# Shaping a nanobody interface against a mite thiol reductase-like protein

The target was a gamma-interferon-inducible lysosomal thiol reductase-like protein from Parasitengona, a group of mites, and the sequence used may represent a single domain.

Target sequence: MFISEEKVNISLYYETYCPFCRKFVTEQLYPTYVAVGEIMNIELVPYGNAQHREFKNGTIQFECQHGPSECVANMIHACVINLVKDMKLIMPFINCMESQEDPASSAKLCCEKVGIDYDRINRCQNSEQGQKFLLSEGIKTEKFQPPIPGVPFIVVNSYD

The binder was a nanobody (VHH) of 122 residues.

Starting design: QVQLQESGGGLVQAGGSLRLSCAVSGSSVIFDYMGWYRQAPGKQREFVASITSDGRTNYRDSVKGRFTISRDNAKNTVYLQMNSLKPEDTAVYYCNARRLVGGGYPLSLHYWGQGTQVTVSS

The predicted pose of the binder on its target:
Amino acid sequence: MFISEEKVNISLYYETYCPFCRKFVTEQLYPTYVAVGEIMNIELVPYGNAQHREFKNGTIQFECQHGPSECVANMIHACVINLVKDMKLIMPFINCMESQEDPASSAKLCCEKVGIDYDRINRCQNSEQGQKFLLSEGIKTEKFQPPIPGVPFIVVNSYD
Amino acid sequence: QVQLQESGGGLVQAGGSLRLSCAVSGSSVIFDYMGWYRQAPGKQREFVASITSDGRTNYRDSVKGRFTISRDNAKNTVYLQMNSLKPEDTAVYYCNARRLVGGGYPLSLHYWGQGTQVTVSS
Repeated sequence: MFISEEKVNISLYYETYCPFCRKFVTEQLYPTYVAVGEIMNIELVPYGNAQHREFKNGTIQFECQHGPSECVANMIHACVINLVKDMKLIMPFINCMESQEDPASSAKLCCEKVGIDYDRINRCQNSEQGQKFLLSEGIKTEKFQPPIPGVPFIVVNSYD
Repeated sequence: QVQLQESGGGLVQAGGSLRLSCAVSGSSVIFDYMGWYRQAPGKQREFVASITSDGRTNYRDSVKGRFTISRDNAKNTVYLQMNSLKPEDTAVYYCNARRLVGGGYPLSLHYWGQGTQVTVSS
């Protein structure tokens, strides 16, 4: 059987409490990844319509469209994305949190379900490293052109 | 099927000029964003310049004042005028076009050309 070497690059720009983002992840992205993930290169960019402010002392403050819990969950996603780096763990984790009643409070449950070290993620999201990871997602979101009209925002990019 | 074809690359002495062109075929769609990126051997592809369908431009700091991007929507073509070229401008230059598509979820389709070599000798 011939195996195609063509892959599809998919970037998802989202925020963790947006109902459309959650629906897209759980009903479209994750089932597609389960079915044909081997031909997908996925980039996840949690930030959405958040804003940030960097203070003189290096502290970064975030404001999120759906409140402080969204900032917490966005940062947990950013930590997992940047520290775990294995999409075979990241995608089920993201799907798990987006499927729960309250994403921010489900991080420990979802880490345990997929085999991610929760203590490592929790330390990250309570640290300046977590702030820097989320900031990098915000910069990527804000520099995107043409400007993102809303979330979830999907970018399809082939190498051909 | 949409294809982007770059032309106008070549070898030029430092201080010289080149004009790159990128023609879109296979569609009459006016893309929301067209841009130029470049990649030197062993380096990541980097942004050079972009232009929106209504003419707004953006440039990498290191090329501001030397490079000018323009587009001709009637010809579905984007241009990069490169003046005062330096050896560090040596790279393969890629054309990029992006189309926002409405419907269910917002979607951006990105297309790339095959690249044209620019070599600036000292």

Residues are numbered sequentially along each chain, not by an antibody scheme. The target site comprised a strand from F153 to S158, neighbouring loop residues including F144, Q145, P146 and P152, and a helical patch around F24. The binder's CDR3 ran alongside the strand, joined to it by backbone hydrogen bonds. All structures and outcomes here were computed, and none was measured in an assay.

## CDR3 along the target strand

The first variant, Y105M, replaced a binder tyrosine that rested against the target's F24, P152 and I154. Swapped into the starting design, it impaired predicted binding. No reliable pose emerged, suggesting that a flexible methionine could not stand in for the flat ring on this hydrophobic surface.

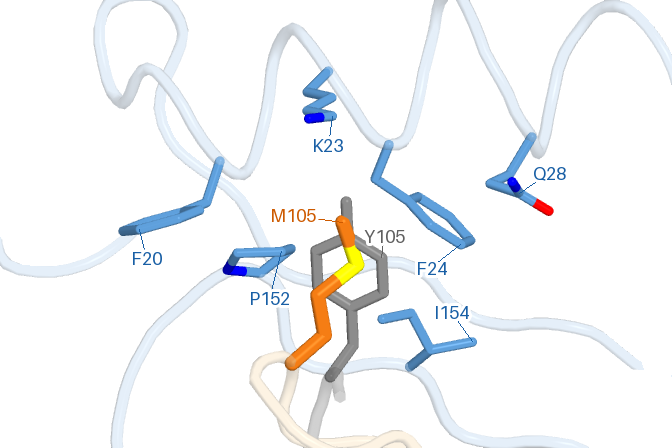
Y105M near the target's F24, P152 and I154, with the old side chain gray, the new one orange and target residues blue. Throughout, dashed lines are the polar contacts of just the one model drawn; the description keeps to bonds found in a majority of the models.

L107I altered a binder leucine lying against the target's I154. The predicted result was an improvement, and the variant became the running best. Isoleucine touched the same residue, so the contacts did not explain the gain, although branching at the beta carbon generally suits an extended backbone.

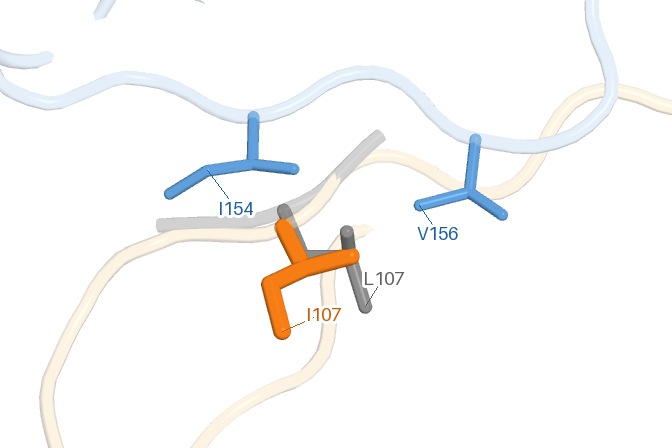
L107I beside the target's I154 and V156.

The next variant combined G104D, where the binder had no stable contact, with L109Y, where it touched the target's V156. It was predicted to outperform the running best, and both edits were kept. D104 found no lasting partner and Y109 stayed on V156, while the binder's W112 gained a backbone hydrogen bond to the target's S158 and Y105 lost a contact with F20. Neither edit could be credited alone.

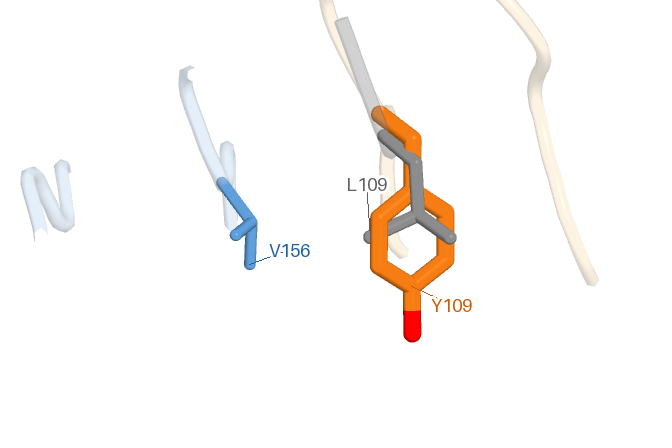
L109Y beside the target's V156.

D32M, Y105H and S108R came together. The binder's D32 had grazed the target's P146, Y105 had covered F24, P152 and I154, and S108 had sat against F144 and F153 while its backbone paired with I154 and V156. In the running best, these edits severely impaired predicted binding. The variant could not be placed reliably. A long, charged arginine may have crowded the strand pairing, but the other edits could also have been responsible.

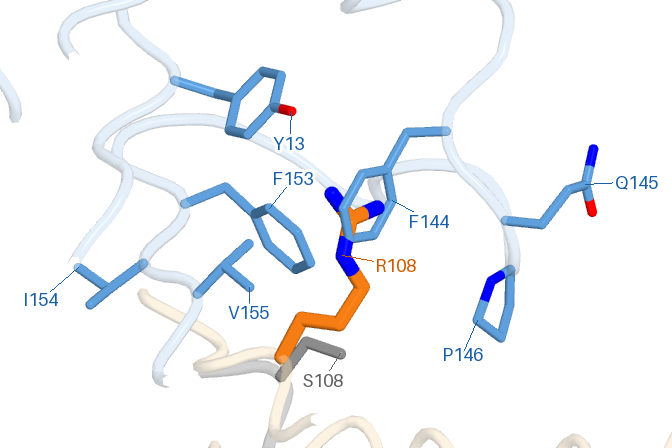
S108R, laid onto the earlier design's pose, among the target's F144, F153, I154 and V155.

S108V changed only that serine, next to the target's F144 and F153. The prediction was a large setback, again without a dependable pose. Since valine normally suits strands, the likely problem was a lack of room for its branched side chain, or the loss of the hydroxyl.

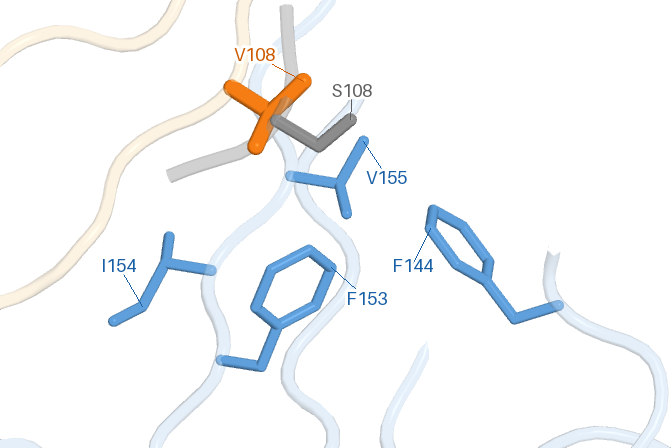
S108V with the target's F144, F153, I154 and V155.

Y105S removed the binder ring that covered the target's F24, P152 and I154. This form was predicted to perform far worse than the running best. No credible pose remained, plausibly because a small polar residue left the hydrophobic patch uncovered.

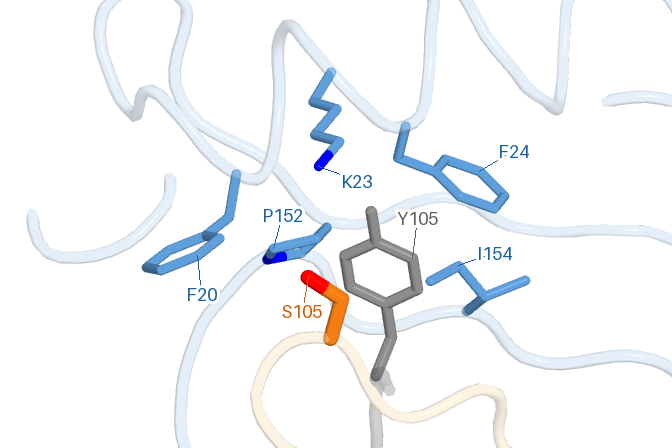
Y105S facing the target's F20, F24, P152 and I154.

## The flanking loops and the helical patch

R98Q, P106I and H110Q spanned the binder's CDR3. R98 had hydrogen-bonded to the backbone of the target's Q145, P106 had touched P149 and F153 and paired with I154, and H110 had met F144, V155 and N157 with backbone bonds to V156 and S158. Introduced together, the edits boosted predicted binding and were carried forward.

Q98 preserved the bond to Q145. I106 added a contact with G150 and a backbone bond to P152, probably using the amide hydrogen that proline lacks. Q110 gave up F144 and S158, and W112 also lost its bond to S158. Meanwhile, the binder's F47 reached the target's Q145, and D104 reached F20. The share of each edit remained unresolved.

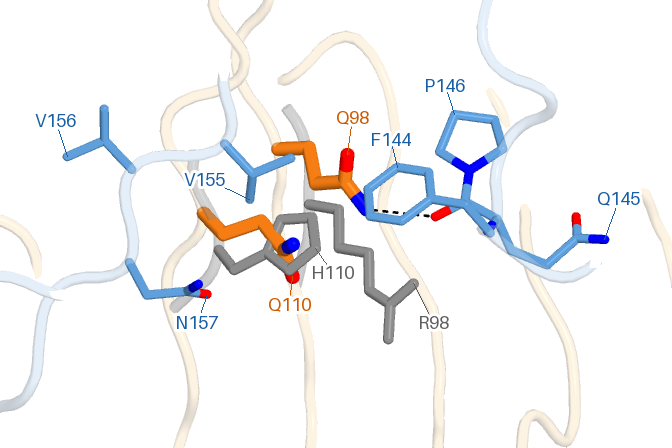
H110Q and R98Q with the target's F144, Q145, V155 and N157.

V101I enlarged a binder residue with no persistent target contact. The change was predicted to be neutral and was not retained. Isoleucine likewise found no partner, which probably explained the indifference.

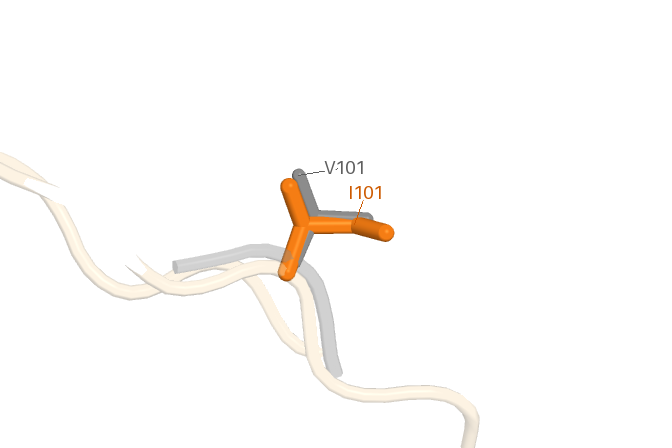
V101I, with no target residue close enough to be drawn.

Y105L, I107T and Y111N followed. The binder's Y105 now spanned the target's F20, F24, Q28 and P152, I107 touched I154, and Y111 brushed S158. The modelled variant bound less well than the running best. L105 reached only F24 and I154, T107 stayed on I154, and N111 had no stable contact. D104 also lost F20, and I106 lost G150 and its bond to P152. Reduced hydrophobic coverage was a plausible cause, though no edit was isolated.

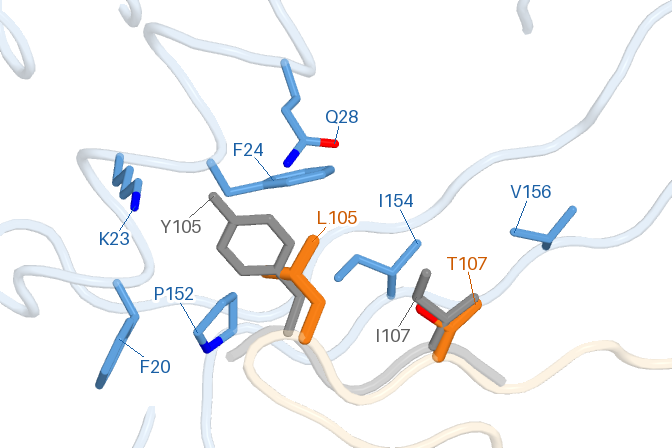
Y105L and I107T with the target's F20, F24, P152 and I154.

I106M replaced the binder isoleucine that lay against the target's P149, G150 and F153 and bonded to the backbones of P152 and I154. It left predicted binding essentially unaltered and was not adopted. Methionine kept P149, F153 and the I154 bond but lost G150 and the P152 bond, which therefore seemed dispensable. Elsewhere, the binder's Q1 met the target's D160, and Q110 hydrogen-bonded to N157.

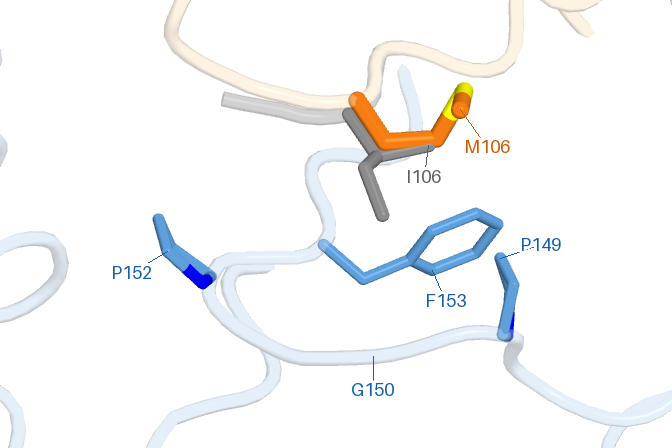
I106M beside the target's P149, G150, P152 and F153.

D104W, Y105H and Y111L altered the binder residues touching, respectively, the target's F20, the patch around F24 and, lightly, S158. Together they were a large predicted setback. The pose shifted, with W104 spreading over F20, K23, F24 and Q28, H105 only skimming P152 and I154, and L111 making no lasting contact. The tryptophan's broad coverage apparently could not compensate for the lost tyrosine, and may itself have displaced the loop.

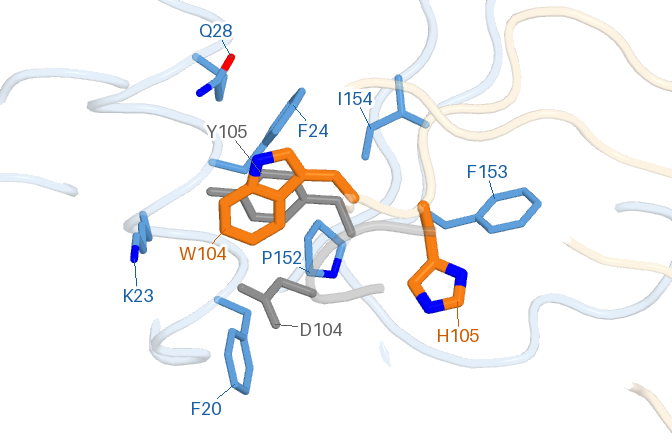
Y105H and D104W with the target's F20, K23, F24 and Q28.

I106Y and Q110V changed the binder residues facing the target's P149, G150 and F153 on one hand and V155 and N157 on the other. This form was predicted to be on a par with the running best, which stayed in place. Y106 added V151, V110 kept the glutamine's contacts, and both preserved their backbone bonds, while L100 lost F153 and Y105 lost Q28. The intact pairing probably helped these positions tolerate different uncharged side chains.

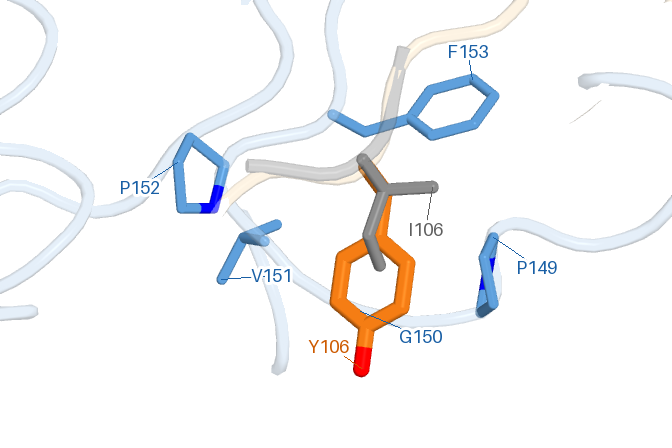
I106Y with the target's P149, G150, V151, P152 and F153.

## The Q145 loop and the adjoining CDR3 contacts

N58S altered a binder CDR2 residue that grazed the target's Q145, and the accompanying L100F replaced a leucine resting on F153. The pair made no appreciable difference to predicted binding and was not kept. S58 had no stable contact, and F100 lay against P146 instead of F153. Small gains and losses elsewhere, such as Y105 exchanging Q28 for I154, may have balanced out.

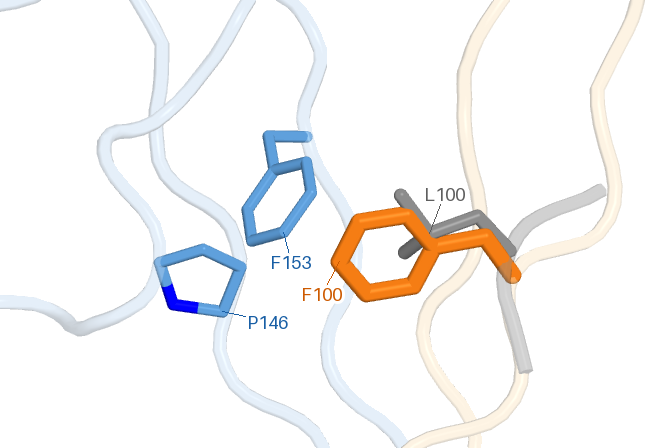
L100F with the target's P146 and F153.

Y33E and Q110H were tested together. The binder's Y33, in CDR1, had covered the target's Q145 and P146, while Q110 had touched V155 and N157. The computed outcome was a large setback. E33 retained only P146, and the binder's F47 also lost Q145, whereas H110 kept its strand contacts and regained F144. Because earlier running bests had carried histidine there, replacing the ring at 33 with a charge was the likelier, though unproven, cause.

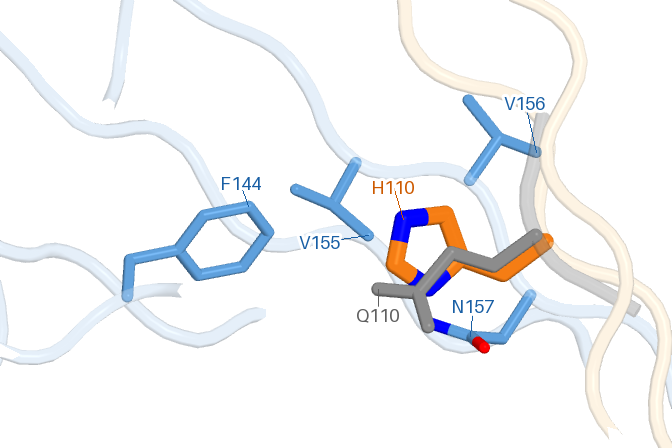
Q110H with the target's F144, V155, V156 and N157.

Y33S, Q98R and Y105L changed the binder's ring on the target's Q145 and P146, its hydrogen bond donor to Q145, and its ring on the helical patch. The variant was predicted to bind far less well than the running best. S33 touched only P146, and L105 only F24 and I154, while R98 kept the hydrogen bond and added F144. The missing tyrosines offered the most plausible explanation.

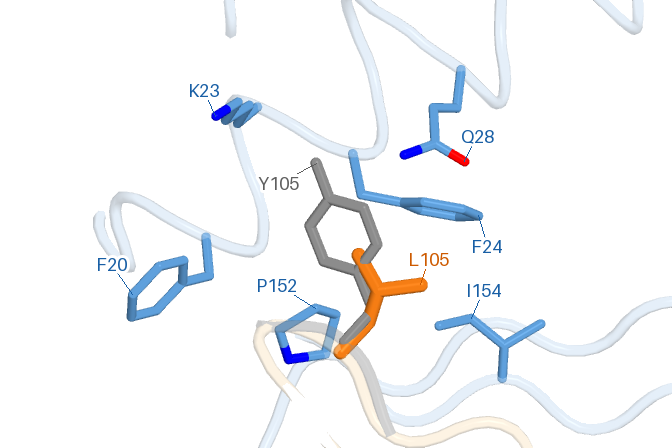
Y105L with the target's F20, F24, Q28, P152 and I154.

D104N removed the charge from the binder residue against the target's F20. It did not materially alter predicted binding, so aspartate remained. Asparagine held the same contact, suggesting that the charge mattered little.

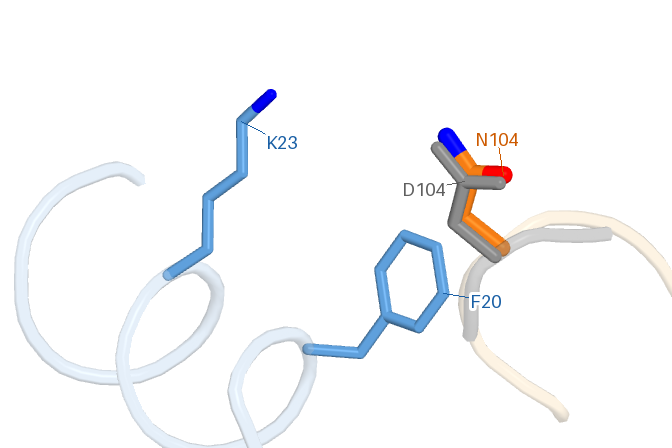
D104N beside the target's F20 and K23.

N58G, Y105G and I106E removed the binder side chains that lightly met the target's Q145, covered the helical patch, and lay against P149, G150 and F153. The prediction was a severe setback. G58 had no steady partner, G105 merely brushed F153, E106 kept only the backbone bond to I154, and D104 lost F20. Losing the ring and placing a carboxylate beside a nonpolar surface probably both contributed, though their effects could not be separated.

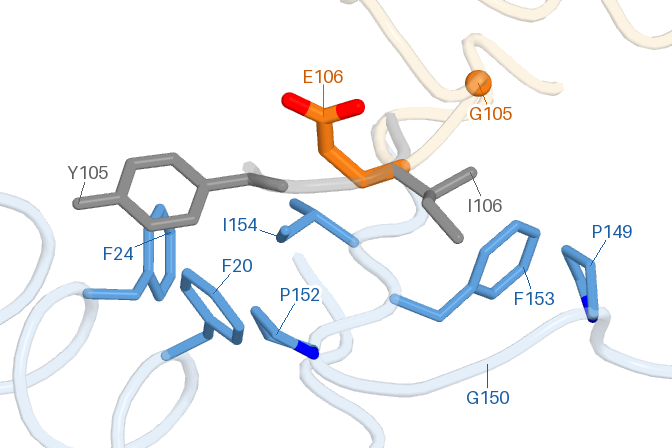
I106E and Y105G with the target's F20, F24, P149 and F153.

## What the target asks of a binder

The best design carried R98Q, G104D, P106I, L107I, L109Y and H110Q. It was predicted to bind far better than the starting design, with moderate confidence in the modelled interface.

Final design: QVQLQESGGGLVQAGGSLRLSCAVSGSSVIFDYMGWYRQAPGKQREFVASITSDGRTNYRDSVKGRFTISRDNAKNTVYLQMNSLKPEDTAVYYCNAQRLVGGDYIISYQYWGQGTQVTVSS

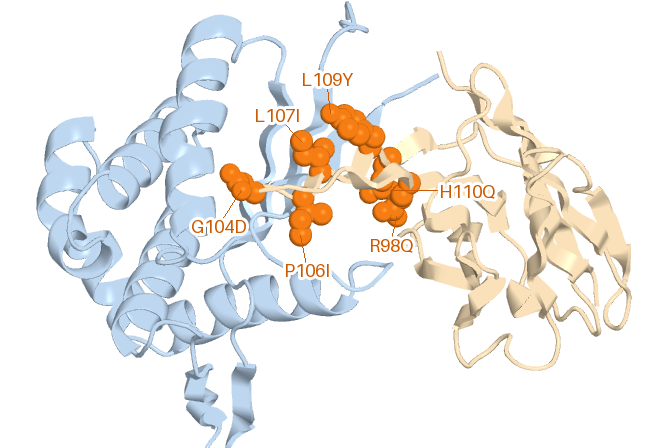
The final complex, with the target pale blue, the binder pale orange and side chains differing from the start as orange spheres.

The predictions favored a CDR3 that extends the target's strand, with the backbones of binder positions 106, 108 and 110 bonded to I154 and V156. Along it, they favored serine at 108, isoleucine over leucine at 107, and an uncharged residue at 110. Isoleucine, methionine and tyrosine all suited 106, while Y109 and Q98 were supported only in combination with other edits.

On either side, the predictions favored binder tyrosines, at 105 against the target's F20, F24, Q28 and P152, and at 33 against Q145 and P146. Conservative edits at 101 and 104 made little difference. The changes to avoid were replacing Y105 or enlarging S108 and, on evidence from combined edits only, removing the ring at 33 or placing an acidic residue at 106.